Substitutions in a minibinder against a bacterial Hsp90 ATPase activator homologue

The target is a bacterial Activator of Hsp90 ATPase homologue 1/2-like C-terminal domain-containing protein, or possibly one domain of it.

Target sequence: MEYGSIEREIHVEATPEVVYEVISTPEHLREWWPDEAEFEPVPGATGVISFGDTSTPEAHVVPLTVVEADPPRRFSFRWVYDEDAAATPANSLLVTFDLVPSGAGTLLRFTETGFREKGWEAAVLEEQYRDHTSGWDHYLPRLVTYVDRLVSTP

Starting binder sequence: SLSEREFREIYERLARLLRRAAEADPGEYERILREFRRLLERAKRMPNALRILLGIFLAAKKFQREAEADGSERGRAAAEAFERMIEMVREALR

Co-folded model of the target and the binder:
Amino acid sequence: MEYGSIEREIHVEATPEVVYEVISTPEHLREWWPDEAEFEPVPGATGVISFGDTSTPEAHVVPLTVVEADPPRRFSFRWVYDEDAAATPANSLLVTFDLVPSGAGTLLRFTETGFREKGWEAAVLEEQYRDHTSGWDHYLPRLVTYVDRLVSTP
Amino acid sequence: SLSEREFREIYERLARLLRRAAEADPGEYERILREFRRLLERAKRMPNALRILLGIFLAAKKFQREAEADGSERGRAAAEAFERMIEMVREALR
Repeated sequence: MEYGSIEREIHVEATPEVVYEVISTPEHLREWWPDEAEFEPVPGATGVISFGDTSTPEAHVVPLTVVEADPPRRFSFRWVYDEDAAATPANSLLVTFDLVPSGAGTLLRFTETGFREKGWEAAVLEEQYRDHTSGWDHYLPRLVTYVDRLVSTP
Repeated sequence: SLSEREFREIYERLARLLRRAAEADPGEYERILREFRRLLERAKRMPNALRILLGIFLAAKKFQREAEADGSERGRAAAEAFERMIEMVREALR
């Protein structure tokens, strides 16, 4: 019940290998999460994602650092840090996807951690946690819809 | 603020050059590229340089993908111009 992590489990009707590609490649990410994404899906690689129209200055542009890339089991990255700094546990949030085979499909375990380590005041921490919870509850269903569409196309 | 206005001005000018490159005749590319490089040099000196450069990088990649998907001779020429602009942004990020 602490504002320390967001945890979700969802079932996806595709193999872990397919789901891994959907959560780890920029081309697929652009279909369910950020409007734009550019990064290499390898540990230590830095890249960038954005929300909104990057042809305008209003776009929200966010750096990203890949931490783990263990296909098809786990992909993780840090984000929500200033673009002029390296990502650390003290200045960023960590997103982790763990993929477990489940019947003919995959159980996707999503976590986002690092909220307390960022050192936000209590009111800001609550606001950030709430905003991210709402965001992931919006985007994770889109992942499922996209995968269903992807594997159903002849 | 004055800093925010300057940020928006430079960003919008860079984005406008990307849009112009998408619509340009072949004789216009070198002028567009020269102005793009000049504005990137200004952007590098701004407090929010990385935000500008990363945003413009993503915008240029999107325009390049669109130009490639077009499939026409003009689309292919524009895609080549975008590759040069992308490389300029990469240089600025180093």

Every structure and every effect on binding described here is a computed prediction, not a measurement.

The first mutant is R51F, with the starting design as the reference. Binder Arg51, on helix 3, only grazes target Glu83. The model predicts severely impaired binding. It cannot place the mutant on the target with confidence, so there are no new contacts to read. One faint contact does not explain so large a loss, though a rigid aromatic ring may fit poorly here.

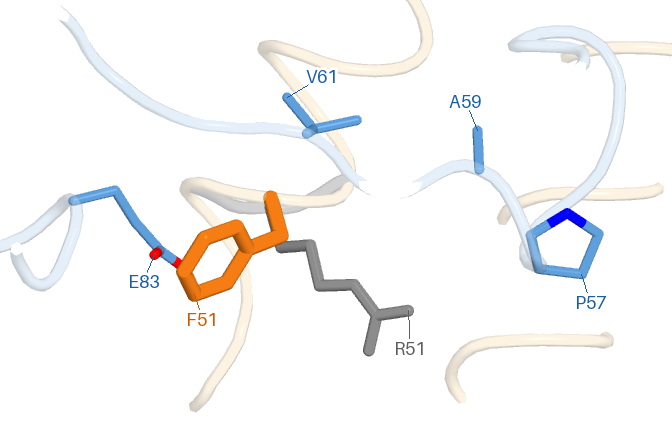
R51F laid onto the reference pose, with the old side chain in gray, the new one in orange, and target Pro57, Ala59, Val61 and Glu83 in blue. In every panel, a dashed line is a polar contact in that particular model; the discussion ignores those that don't recur across predictions.

L58N changes a helix 3 leucine that lies against target Glu36, Glu38, Val48, Ile49 and Thr54. With this substitution, binding is expected to fall far below the reference. No reliable bound arrangement emerges. Leucine probably covers the nonpolar patch around target Val48, where a polar amide would be costly to bury.

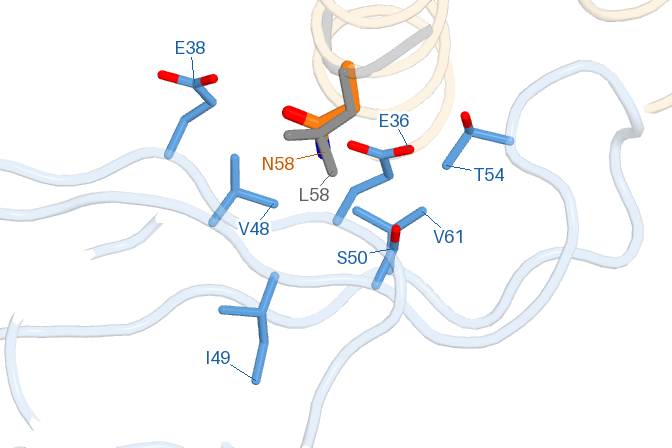
L58N laid onto the reference pose, with target residues including Glu36, Glu38, Val48, Ile49 and Thr54.

Further along helix 3, R65N replaces an arginine that forms salt bridges with target Glu36 and Glu38 while resting against the like-charged target Arg30. The predicted direction for binding is sharply downward. The model again finds no dependable placement. Asparagine is short and neutral, so the likely cause is the loss of both salt bridges, which seem to outweigh any repulsion from Arg30.

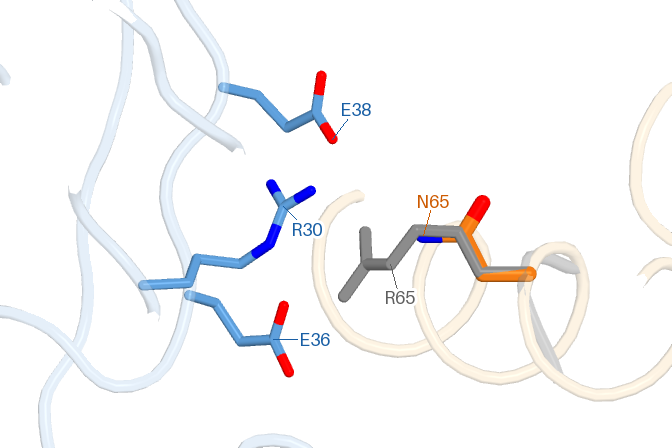
R65N laid onto the reference pose, with target Arg30, Glu36 and Glu38.

K61M swaps a helix 3 lysine, which leans on target Glu38, for methionine. The computed verdict is a loss of binding. The binder docks differently, with Met61 against target Tyr146 and Arg149. A positive charge near Glu38 may help hold the original position, while an exposed methionine could favor another surface.

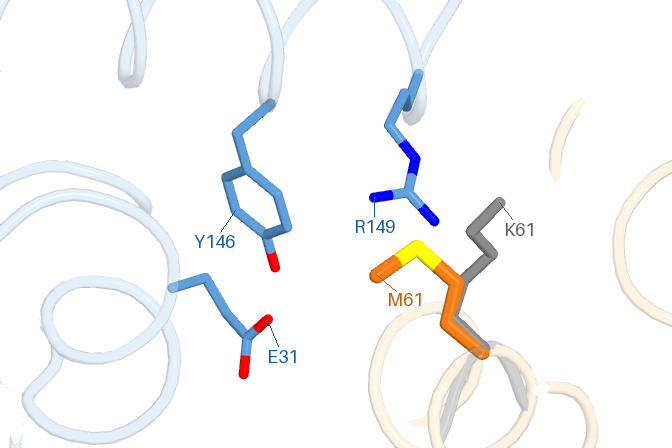
K61M with the old binder laid onto the new pose, showing target Glu31, Tyr146 and Arg149.

S3V sits near the start of helix 1, where the serine makes no lasting contact with the target. The model predicts improved binding, and this mutant becomes the reference. Val3 has no consistent target partner either, so the contacts do not explain the gain.

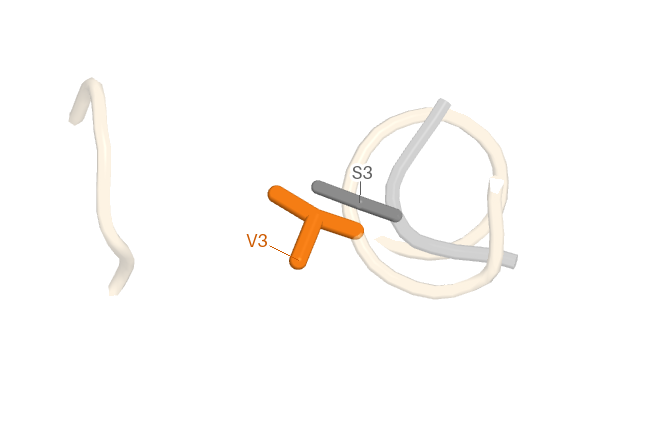
S3V, with no target residue near enough to be drawn.

Y11R alters a helix 1 tyrosine that hydrogen bonds to the backbone of target Thr54 and nestles against Thr54, Thr56 and Pro57 in the same loop. Binding is expected to decrease greatly relative to the reference. Arg11 hydrogen bonds to the backbone of Thr54 and Thr56, but of the three packing partners it keeps only Pro57. Binder Leu58 also loses target Thr54 and picks up Ala37. The extra hydrogen bond apparently cannot replace the fit of a flat ring against this loop.

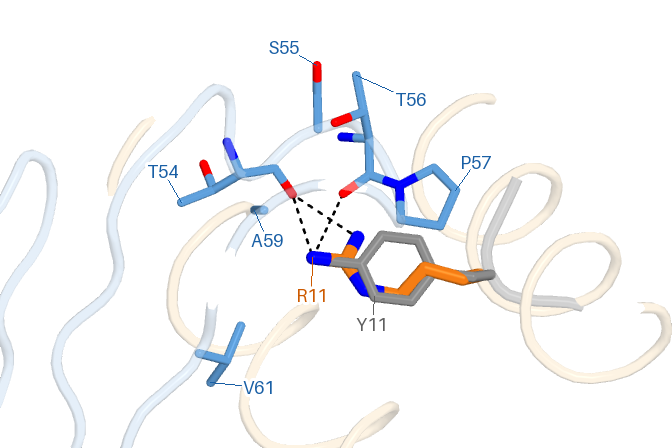
Y11R with target Thr54, Ser55, Thr56, Pro57, Ala59 and Val61.

R65N now comes up in the S3V background, where binder Arg65 still pairs with target Glu36 and Glu38 beside Arg30. Predicted binding moves steeply downward. As before, the mutant has no trustworthy docked position, which supports the idea that the two glutamates need a long, positive partner.

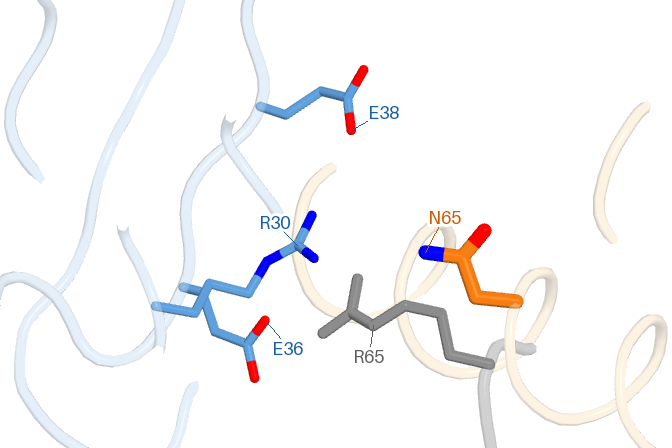
R65N with target Arg30, Glu36 and Glu38.

F57L replaces a helix 3 phenylalanine that rests on target Glu38. The verdict is a large predicted loss. The pose shifts, and Leu57 touches target Leu150 instead. Binder Leu58 loses target Glu38 and Ile49, and binder Arg65 loses its salt bridge to Glu38. The broad ring may help seat the helix in a way that a smaller hydrophobic side chain cannot.

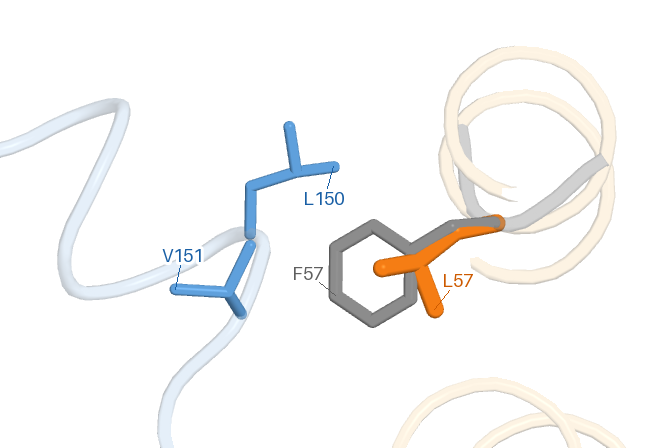
F57L with the old binder laid onto the new pose, showing target Leu150 and Val151.

N48R lies in the binder loop before helix 3, where the asparagine has no regular target partner. The model returns improved binding, so N48R joins S3V in the reference. Arg48 forms a salt bridge with target Glu83, while binder Phe7 lets go of target Pro57. The longer, charged side chain probably helps by reaching an acidic loop that asparagine did not engage.

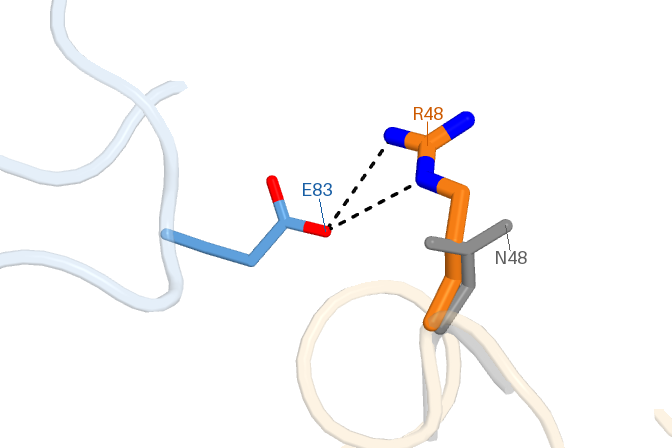
N48R with target Glu83.

L50R changes a leucine early in helix 3 that touches target Glu83 and Asp84. Binding is expected to rise well above the reference, and the substitution is carried forward. Arg50 lies against Glu83 and hydrogen bonds to its backbone, and binder Lys62 gains a salt bridge with target Glu36. A positive side chain plausibly suits this acidic loop much better than a purely nonpolar one.

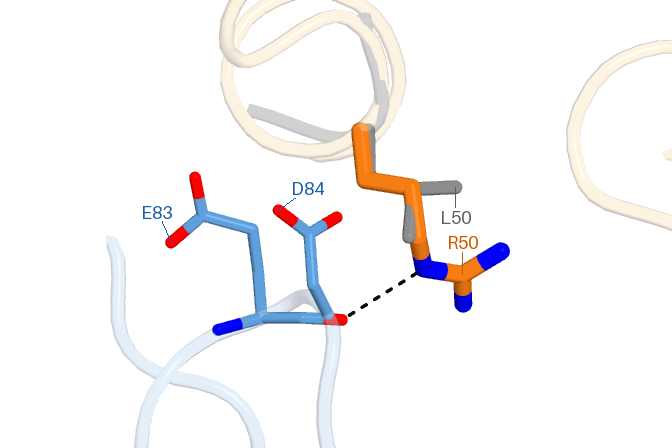
L50R with target Glu83 and Asp84.

L58Y returns to binder Leu58, which now contacts target Glu36, Glu38, Val48, Ile49, Ser50 and Thr54. The modelled direction for binding is strongly downward. Tyr58 keeps only Glu38 and Val48. Binder Ala59 gains a backbone hydrogen bond to target Thr54, but binder Arg48 and Arg51 lose target Glu83, and binder Phe57 loses target Glu38. Taken with L58N, this suggests a site that needs both the nonpolar character and the size of leucine, with tyrosine bulky enough to disturb contacts along the helix.

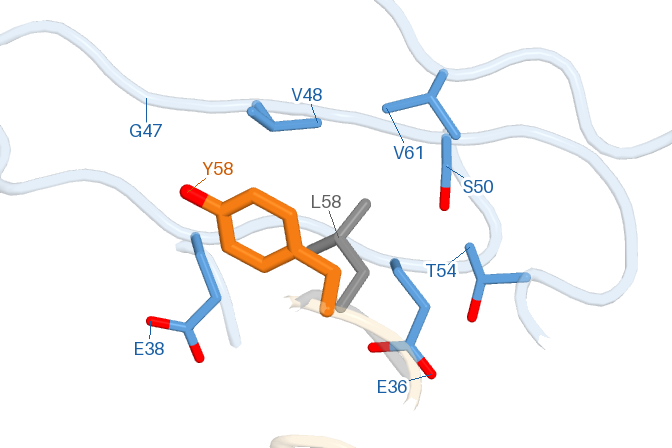
L58Y with target residues including Glu36, Glu38, Val48, Ser50 and Thr54.

R51I replaces binder Arg51, which in the current reference hydrogen bonds to the backbone of target Pro57 and Ala59 and touches target Val61 and Glu83. The model predicts essentially unaltered binding, so the reference stays. Ile51 retains only Glu83, and binder Lys61 loses a salt bridge with target Glu38. The arginine's hydrogen bonds therefore look dispensable. The earlier R51F result may reflect ring shape more than lost charge, although the two mutants have different backgrounds.

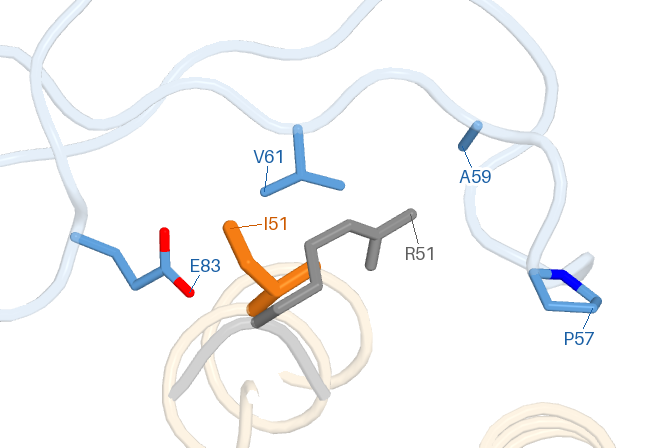
R51I with target Pro57, Ala59, Val61 and Glu83.

L54F puts a ring in place of a helix 3 leucine that sits on target Val48. The computed verdict is neutral, and leucine is kept. Phe54 still meets Val48 and also reaches target Glu83. There seems to be room for a larger hydrophobic residue here, but the added contact brings no clear benefit.

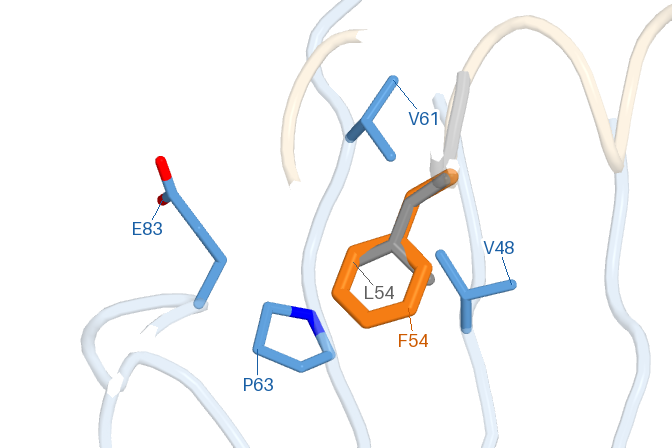
L54F with target Val48, Val61, Pro63 and Glu83.

R8E reverses the charge of a helix 1 arginine that touches target Pro57 and forms a salt bridge with target Glu58. Binding is expected to stay about level with the reference, which is unchanged. Glu8 keeps the Pro57 contact and now sits near the like-charged Glu58. This pairing may be exposed enough for water to screen both attraction and repulsion.

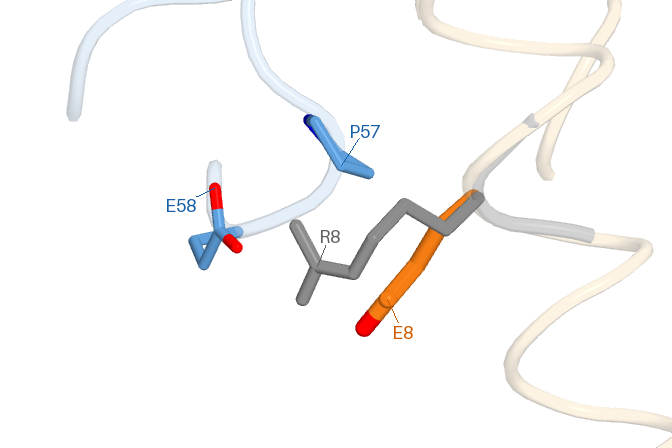
R8E with target Pro57 and Glu58.

E12K makes the opposite charge reversal one turn along helix 1, at a glutamate that rests against target Pro57. Predicted binding shows no clear movement either way, and the substitution is not kept. Lys12 touches the same proline, so the contact probably depends on the side chain's carbon stem more than on its charge.

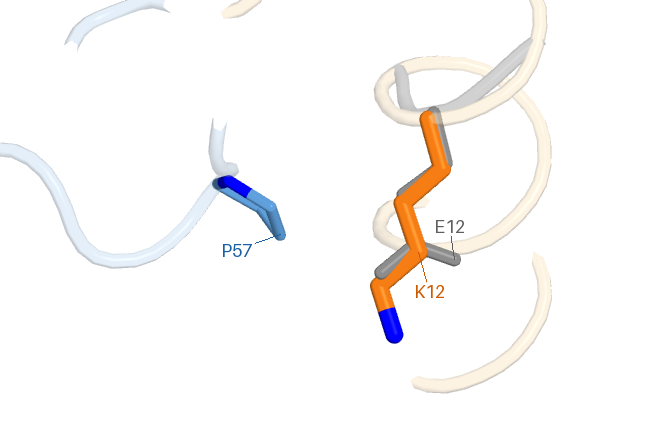
E12K with target Pro57.

R50K exchanges binder Arg50, which lies against target Glu83 and hydrogen bonds to its backbone, for lysine. The verdict on predicted binding is neutral, and arginine stays. Lys50 still touches Glu83, but the hydrogen bond is gone, as is the salt bridge from binder Lys62 to target Glu36. The earlier gain over leucine therefore probably owes more to positive charge near the acidic loop than to either of those bonds.

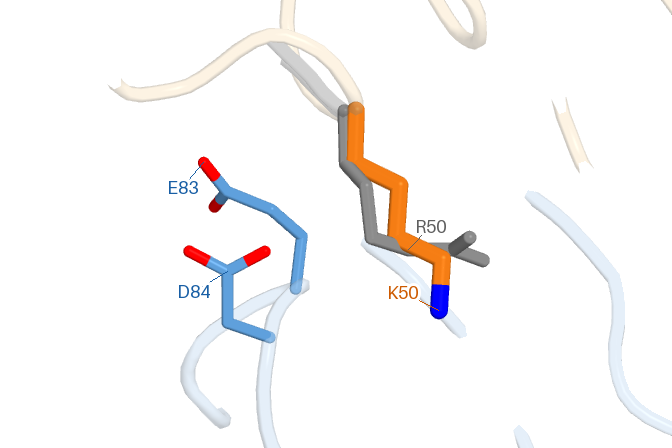
R50K with target Glu83 and Asp84.

The best design overall is S3V+N48R+L50R. It has a confidently modelled interface and is predicted to bind far better than the starting design.

Final binder sequence: SLVEREFREIYERLARLLRRAAEADPGEYERILREFRRLLERAKRMPRARRILLGIFLAAKKFQREAEADGSERGRAAAEAFERMIEMVREALR

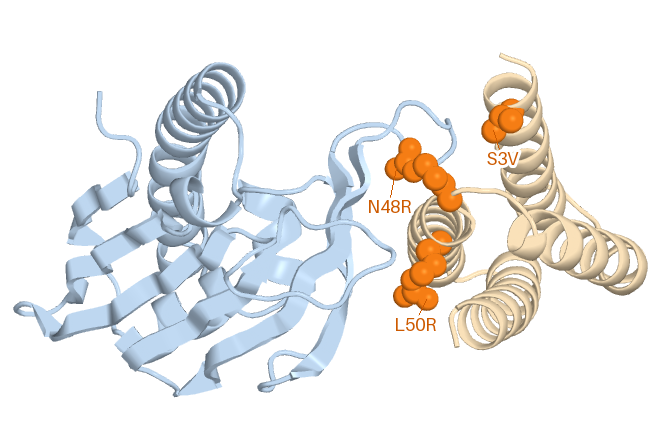
The whole final complex, with the target in pale blue, the binder in pale orange and the side chains that differ from the start as orange spheres.

For this target, the predictions favor a helix with a well-fitted hydrophobic center and positive charge on both sides. At the center, binder Leu58 covers the target strands around Val48, and binder Phe57 lays a ring on target Glu38. On one side, binder Lys61, Lys62 and Arg65 pair with target Glu36 and Glu38, though Lys62 is never substituted. On the other, the target's Glu83 loop favors arginine at binder position 48 and arginine or lysine at 50. On helix 1, the key residue appears to be Tyr11, set against the target loop from Thr54 to Pro57. Valine at binder position 3 is also favored, for no reason visible in the contacts.

The predictions argue against a small polar residue or a bulky ring at binder position 58, trading the rings at 11 and 57 for arginine and leucine respectively, and removing the charge at 61 or 65. Phenylalanine at 51 is also disfavored, at least in the starting background. There is more freedom elsewhere: taken one at a time, isoleucine at 51, phenylalanine at 54 and charge reversals at 8 or 12 leave predicted binding about where it is.